# Substitutions in a minibinder against a SpoVT / AbrB like domain protein

The target was a SpoVT / AbrB like domain protein from Candidatus Lokiarchaeota.

Target sequence: MYQNLKETEILKIDSRGRIVIPRSMRKALGLKENSYIMLISDSEENELRIIPLPFSEDQTFMRIKVIIPDTPGALSQVSKVFGELGLSLLYGQTVVIKKGQTAEWSVISPIPEMPVDDFEKILIEKGNAISVHVERPMKSKMI

Starting binder: MKVTYEIEGRRILIYVDGKLAYEIIYRKRKGKDRYHLHKVNSRRPLFEFIDVSLEQALEDLASLVKIVLR

Predicted complex (target, then binder):
């Protein structure tokens, strides 16, 4: 039985918590300057997963946390709002907070082409969301 | 779009219009039921249901897969 050999590298994290993705790994994944990647940490498995994203440049993303009813079909209501607005879910999760009452829907997506307050209102009114919190990735300041 | 499923142990096979497109992998971690959605033949994670029953997850699946990035 033949198996593909995985490319492996051992890296040392520097004093600022940085690593350099090896050139061969960047090439294999199609990563170049200004590529977007998503990081997903899994502390239970002690893993950090790096996911290439299909965006070239000048893309703005949001992280959103939505409290929804813990009832059948509640997640579908907020998902349909995303579909109607043409928004893609890059990654997300849902977790029960209080059984039979509330759950939290947490997603990362491109920012919709509308004011954030209008987007939050649509989620509440059309998506039956209980509450909505939108945050954007922080942009580092240049010195 | 028609979404159907077939349960194979800890794998749930998700068919879209009769074609296998996604799968859900069940894990129990730290006392919580976790259902991990990913595209078939892909390790790219798309979504996770935590402490959500399989019934609830499957009920919402059709709407969810319409918006996940492919």
């Amino acid at each position: 039985m033949y198996q593909n050999l995985k490319e492996t590298e051992i890296l040392k994290i520097d004093s600022r918590g940085r690593i350099v993705i090896p050139r061969s790994m960047r090439k294999a994944l199609g990563l170049k300057e200004n590529s977007y990647i998503m990081l997903i940490s899994d502390s239970e498995e002690n893993e950090l997963r790096i996911i290439p994203l299909p965006f070239s440049e000048d893309q703005t993303f949001m992280r959103i946390k939505v409290i929804i009813p813990d009832t059948p079909g509640a997640l579908s209501q907020v998902s349909k709002v995303f579909g109607e607005l043409g928004l893609s879910l890059l990654y997300g999760q849902t977790v029960v907070i209080k059984k039979g009452q509330t759950a939290e829907w947490s997603v990362i997506s491109p920012i919709p082409e509308m004011p954030v307050d209008d987007f939050e209102k649509i989620l509440i009114e059309k998506g039956n969301a209980i509450s909505v919190h939108v945050e954007r990735p922080m942009k580092s300041k240049m010195i | 779009m028609k979404v159907t499923y077939e349960i194979e142990g800890r794998r749930i096979l998700i068919y879209v219009d009769g074609k296998l497109a996604y799968e859900i992998i069940y894990r129990k971690r730290k006392g919580k039921d976790r259902y991990h959605l990913h595209k078939v033949n892909s390790r790219r994670p798309l979504f996770e249901f935590i402490d959500v029953s399989l019934e609830q997850a499957l009920e919402d699946l059709a709407s969810l897969v319409k918006i996940v990035l492919r």

All structures and changes in binding described here were predicted by computation, and none was measured.

## Leu46Ile, Phe47Tyr and Ile50Ala

These substitutions in the binder's fifth strand ranked lower than the starting design. Backbone pairing with the target's Gly92, Thr94 and Val96 survived. Tyr47 gained hydrogen bonds to target Thr94 and Trp105 but left Leu75, while the short Ala50 no longer reached target Gln93. Lost packing may have outweighed the new bonds.

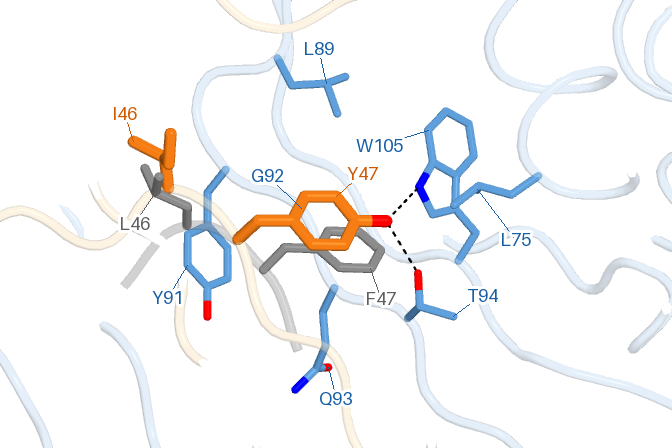
Phe47Tyr and Leu46Ile near target Leu75, Gly92, Thr94 and Trp105, with old side chains gray, new ones orange and target residues blue. In every panel, a dashed line is a polar contact in that particular model; some don't hold up in repeat predictions, and the text doesn't count them.

## Arg44Val, Ser63Leu and Leu64Tyr

This variant ranked far lower than the current lead, still the starting design, and could not be placed reliably on the target. Arg44, in a loop, had rested against target Ile51, and the helical Ser63 and Leu64 against target Ser76 and Leu75. Enlarging both helix residues may have crowded the interface.

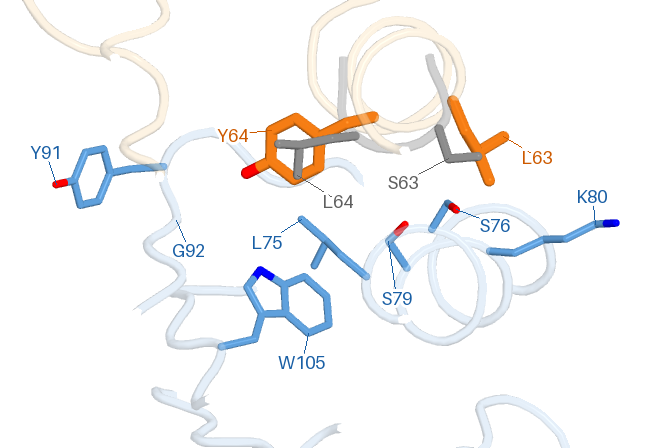
Leu64Tyr and Ser63Leu beside target Leu75, Ser76, Ser79 and Lys80.

## Arg29Lys and Leu46Gln

The pair ranked lower. Lys29, in the third strand, kept the salt bridges to target Asp42, Glu44 and Glu45, losing only its packing against the last, and Gln46 kept the backbone bond to target Gly92. Such small differences did not explain the decline.

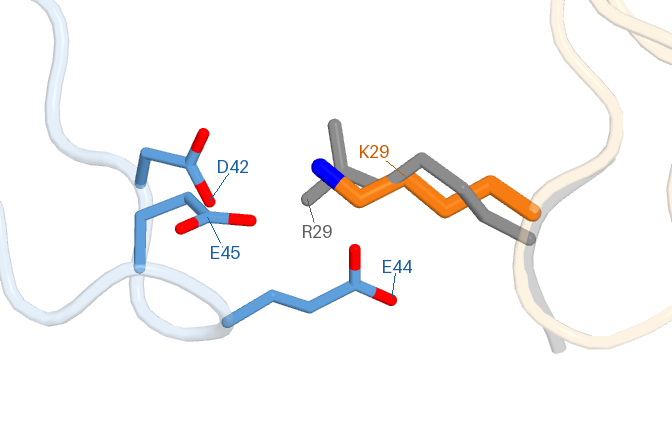
Arg29Lys facing target Asp42, Glu44 and Glu45.

## Phe49Tyr and Val68Phe

A lower rank followed these two substitutions. Tyr49, in the fifth strand, lay against target Thr94 as phenylalanine had, and the loop residue Phe68 made fuller contact with target Leu89 than valine. The contacts offered no clear cause.

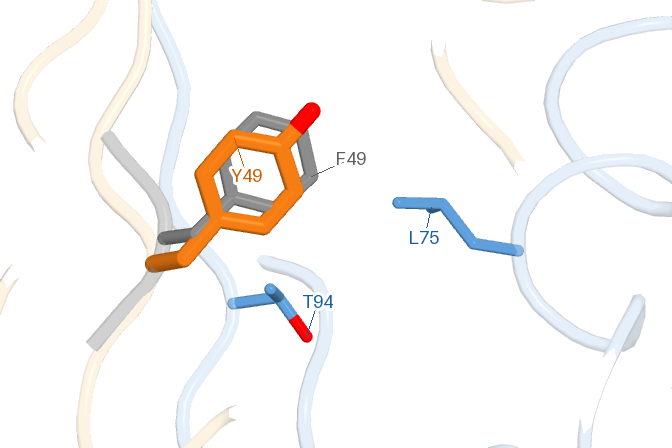
Phe49Tyr near target Leu75 and Thr94.

## Arg27Asn and Arg29His

With these third-strand substitutions, the ranking was essentially unchanged. Arg27 had made no stable contact, and Asn27 only grazed target Glu44. His29 gave up the salt bridges to target Asp42, Glu44 and Glu45, and binder Lys30 also lost Glu44, suggesting that this acidic patch contributed little to predicted binding.

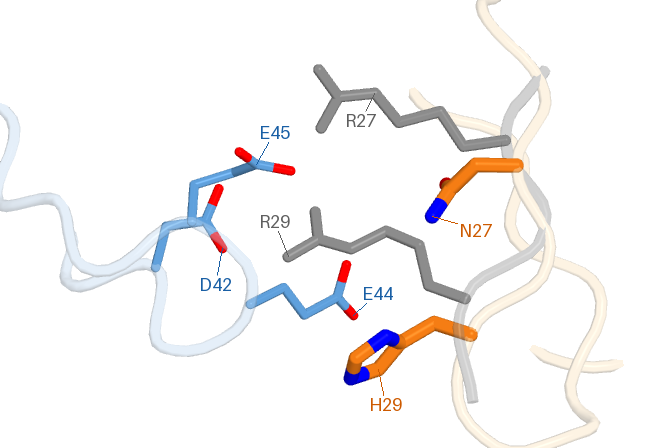
Arg29His and Arg27Asn near target Asp42, Glu44 and Glu45.

## Pro45Phe, Phe47Leu and Leu64Glu

This combination ranked far lower and yielded no dependable model of the complex. Pro45 had opened the fifth strand against target Ile40, Arg49 and Tyr91, while Phe47 and Leu64 had both touched target Leu75. Added bulk at 45, a lost ring at 47 or a charge beside that leucine could each have been responsible.

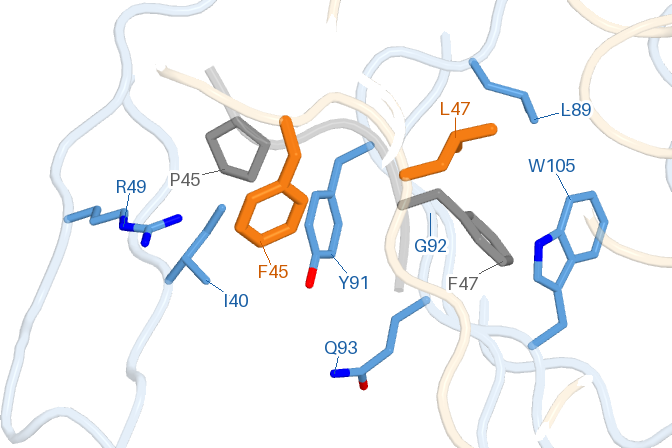
Phe47Leu and Pro45Phe among target Ile40, Arg49, Tyr91 and Trp105.

## Arg43Asp, Arg44Phe and Phe47His

Together these ranked higher than the starting design and became the current lead. In the loop, Asp43 kept a backbone bond to target Arg49, and Phe44 took over the contact with target Ile51. Removing two positive charges near an arginine, and offering isoleucine a nonpolar partner, plausibly helped.

His47 left target Leu75 and Leu89 but formed hydrogen bonds to Thr94 and Trp105, while binder Phe49 picked up Leu75. Tyrosine had made the same bonds in a lower-ranking variant, so they alone did not guarantee a gain.

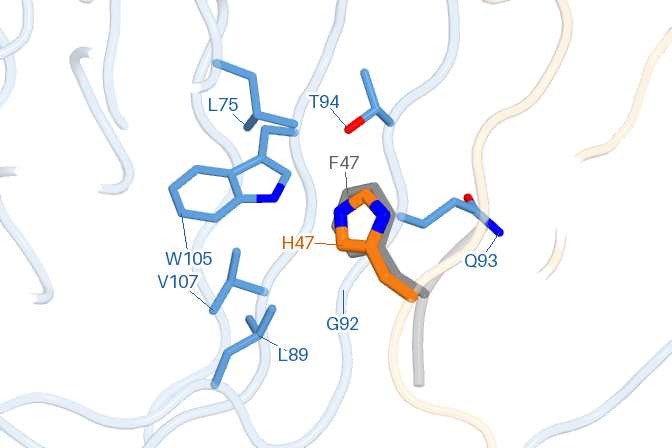
Phe47His among target Leu75, Leu89, Thr94 and Trp105.

## Glu48Leu and Leu64Met

Against the new lead, this variant ranked lower. Leu48 preserved the strand pairing but replaced a hydrogen bond to target Gln93 with nonpolar contact, a possible cost beside a polar amide. Met64 reached target Leu75 more fully than leucine, without rescuing the variant.

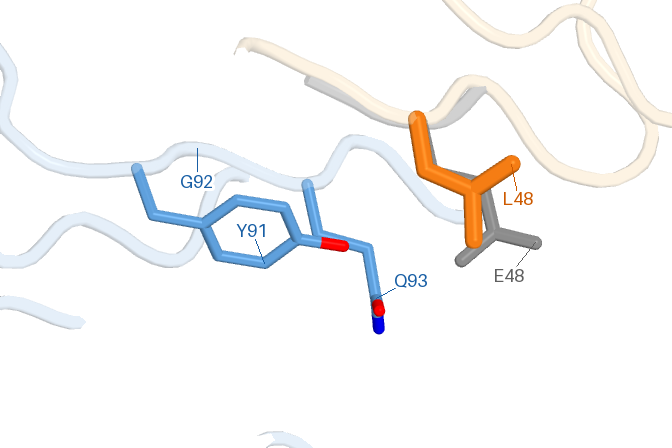
Glu48Leu beside target Tyr91, Gly92 and Gln93.

## Pro45Tyr, Ile50Phe and Ile67Gln

These three substitutions ranked far lower. Tyr45 only brushed target Tyr91, abandoning proline's other partners, whereas Phe50 preserved the contacts of isoleucine. Near the end of the helix, Ile67 had nestled against target Phe82, Leu89 and Trp105 and bonded to the Leu89 backbone. Gln67 lost these contacts and lay toward target Lys80 and Gly83, probably because an amide suited the hydrophobic pocket poorly.

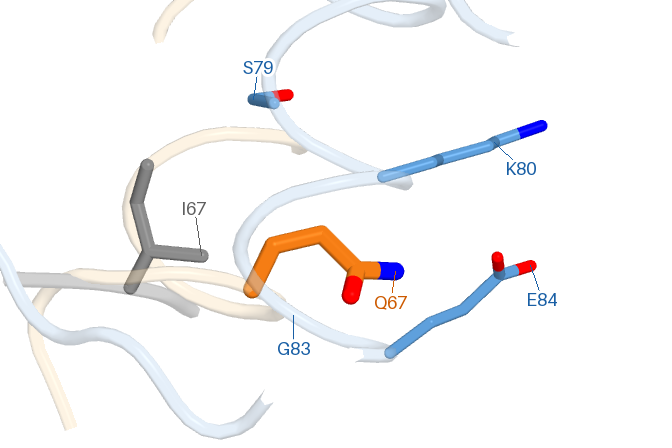
Ile67Gln near target Ser79, Lys80 and Gly83, with the old binder laid onto the new pose.

## Asp43Asn, Val52Phe and Val68Thr

The ranking fell sharply for this set. Asn43 lost the backbone bond to target Arg49, and Thr68 remained marginal at target Leu89. Phe52, in the loop after the fifth strand, extended from target Thr94 to Val96 and Ala103, but binder His47 lost its hydrogen bond to target Trp105. The larger ring may have disturbed the strand's seating.

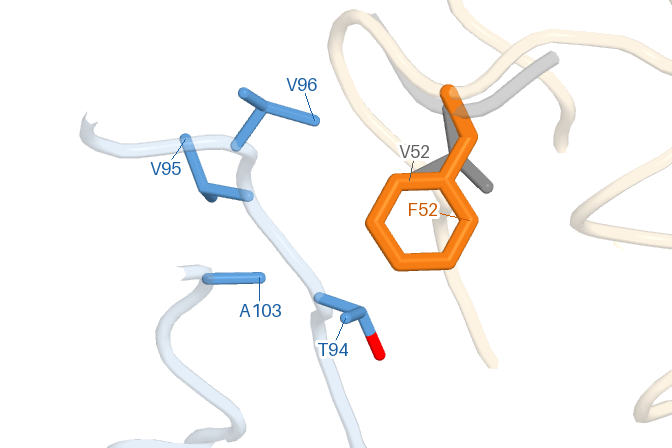
Val52Phe against target Thr94, Val96 and Ala103.

## Glu48Gln and Glu59Ile

This pair ranked level with the current lead and was not retained. Gln48 kept the hydrogen bond to target Gln93 and added one to Tyr91, while the helical Ile59 met target Pro72 as glutamate had. Neither negative charge appeared essential.

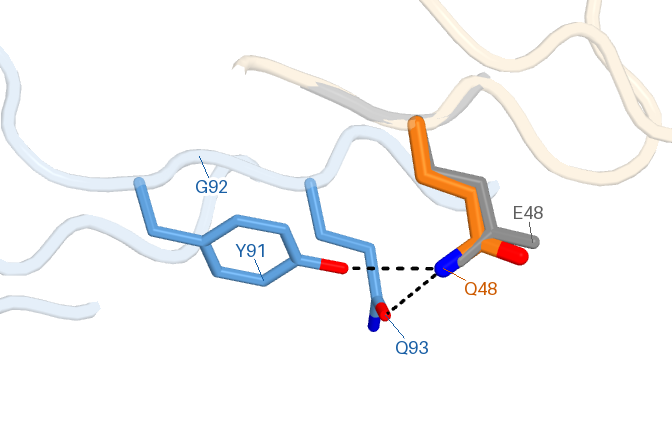
Glu48Gln beside target Tyr91 and Gln93.

## Glu48Arg and Phe49Trp

The variant carrying both ranked lower. Arg48 gained a salt bridge to target Asp42 and a hydrogen bond to Tyr91, but lost the bond to Gln93. Trp49 lay against target Thr94 instead of Leu75, and binder Asp60 lost hydrogen bonds to target Gly73 and Ser76. The bulkier side chains may have unsettled the helix.

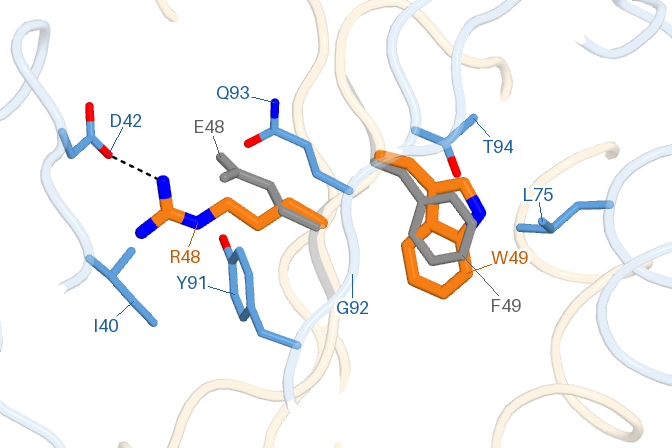
Glu48Arg and Phe49Trp near target Asp42, Leu75, Tyr91 and Thr94.

## Glu48Asp, Glu59Leu and Leu69Ile

These left the ranking about where it was. Asp48 bonded to target Tyr91 instead of Gln93, and Leu59 stayed against target Pro72. In the terminal loop, Ile69 added packing against target Ser88, Leu89 and Leu90, perhaps offset by contacts that binder Gln56 and Asp60 lost around target Pro72.

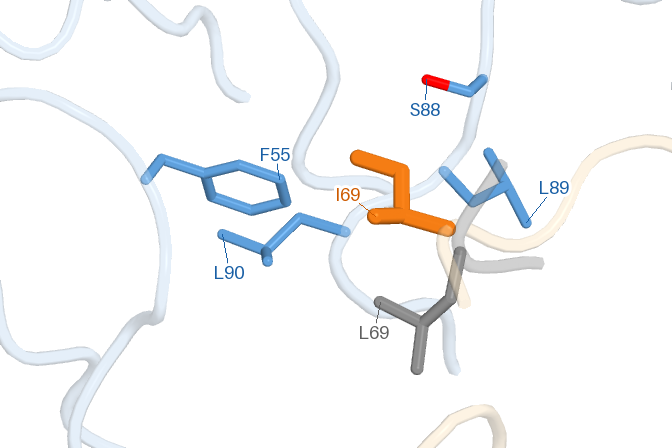
Leu69Ile beside target Ser88, Leu89 and Leu90.

## Pro45Glu, Leu46Val and Leu69Asn

No appreciable change in rank accompanied this set. Glu45 exchanged packing against target Ile40 and Ile51 for a salt bridge to Arg49, and Val46 maintained the strand pairing. Backbone bonds from binder positions 43 and 69 to target Arg49 and Leu89, respectively, were lost, possibly cancelling any benefit.

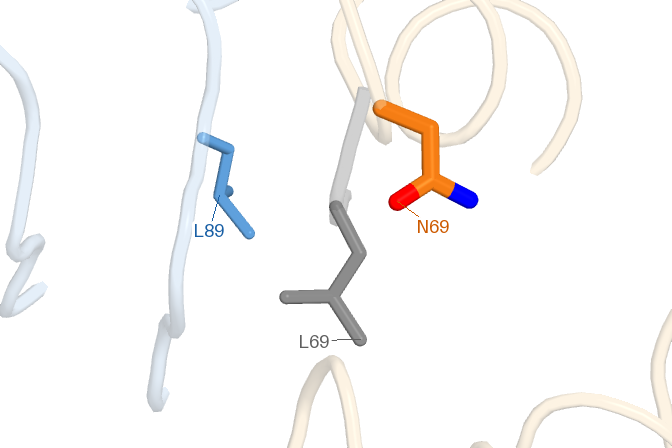
Leu69Asn next to target Leu89.

## Pro45Ala and Ser63Ala

The double substitution ranked higher and was carried forward as the current lead. Ala45 made only a faint contact with target Tyr91, but binder Phe44 now spread across target Ile40, Arg49 and Tyr91, apparently using the room proline had vacated. Ala63 kept the contact with target Ser76 and added Lys80, and alanine also tends to stabilize helices. The two contributions could not be separated.

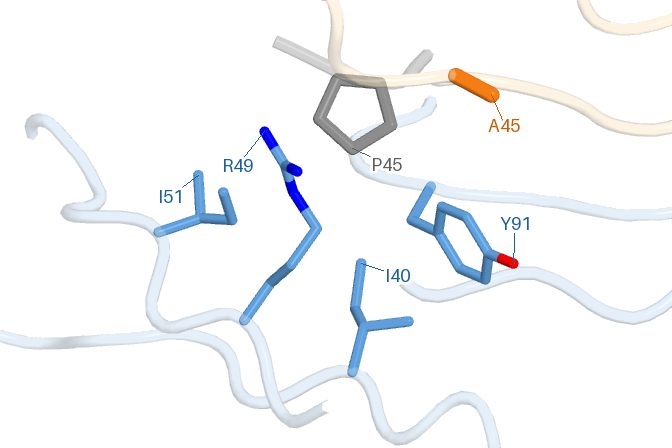
Pro45Ala near target Ile40, Arg49, Ile51 and Tyr91.

## Arg34Tyr and Val68Ile

This variant ranked alongside the current lead without replacing it. Tyr34, in the fourth strand, lost arginine's salt bridge to target Glu44, again suggesting that the acidic patch was dispensable. Ile68, like valine, scarcely reached target Leu89.

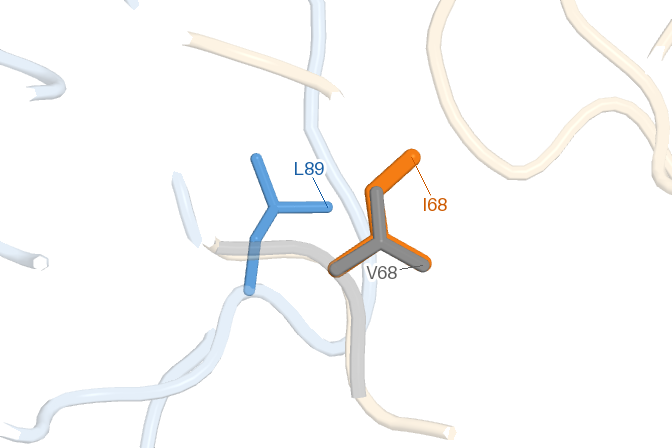
Val68Ile next to target Leu89.

## Asp51Asn and Glu59Ala

The rank held steady with these substitutions. Asn51, just beyond the fifth strand, loosened the contact with target Val96, while even the small Ala59 still met target Pro72. Position 59 seemed largely indifferent to size and charge.

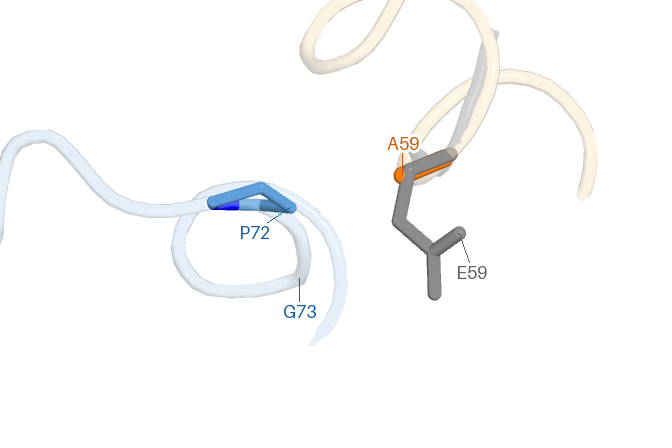
Glu59Ala beside target Pro72 and Gly73.

## Ala63Thr and Leu69Ile

This pair ranked lower. Thr63 added a hydrogen bond to target Ser76 and contact with Ser79, and Ile69 added packing against target Leu89, but binder Leu64 lost target Leu75. Since Leu69Ile had appeared in a neutral variant, the branched threonine, less suited to a helix than alanine, was the likelier cause.

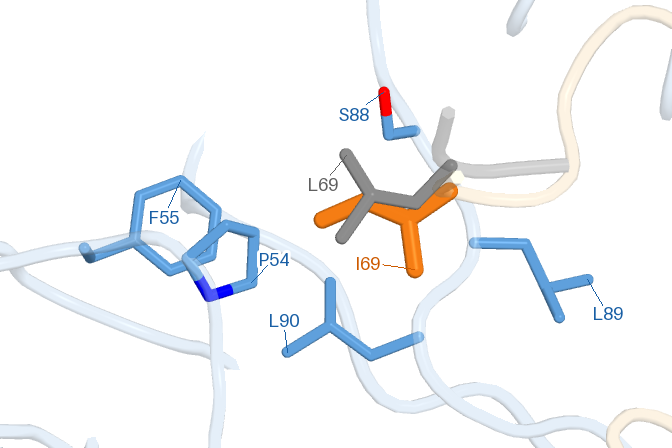
Leu69Ile among target Pro54, Phe55, Leu89 and Leu90.

## The resulting design and the target's preferences

The best design combined Arg43Asp, Arg44Phe, Pro45Ala, Phe47His and Ser63Ala. It ranked far higher than the starting design, with a confidently predicted interface.

Final binder: MKVTYEIEGRRILIYVDGKLAYEIIYRKRKGKDRYHLHKVNSDFALHEFIDVSLEQALEDLAALVKIVLR

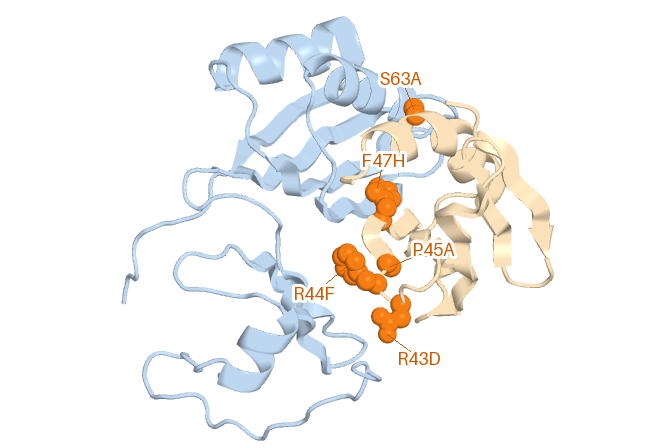
The final complex, with the target pale blue, the binder pale orange and side chains that differ from the start as orange spheres.

The predictions favored a binder strand paired through residues 46, 48 and 50 with target Gly92, Thr94 and Val96. Along it, they preferred histidine at 47 to bond with target Thr94 and Trp105, an acid or amide at 48, phenylalanine at 49 against target Leu75, and isoleucine at 50. Just before the strand, Phe44 covered target Ile40, Arg49, Ile51 and Tyr91, with a small residue at 45 leaving it room and Asp43 forming a salt bridge to Arg49.

On the binder's helix, the predictions favored Asp60 bonded to target Gly73 and Ser76, alanine at 63, leucine at 64 against target Leu75, and a hydrophobic residue at 67 against target Phe82, Leu89 and Trp105. Position 59 and the salt bridges to the target's acidic patch appeared negotiable.

The changes to avoid were aromatic residues at 45 or 52, larger rings at 49, side chains bigger than serine at 63, and polar residues at 64 or 67. Each occurred only in lower-ranking variants, though always alongside other substitutions, so these preferences remained inferences about predicted binding.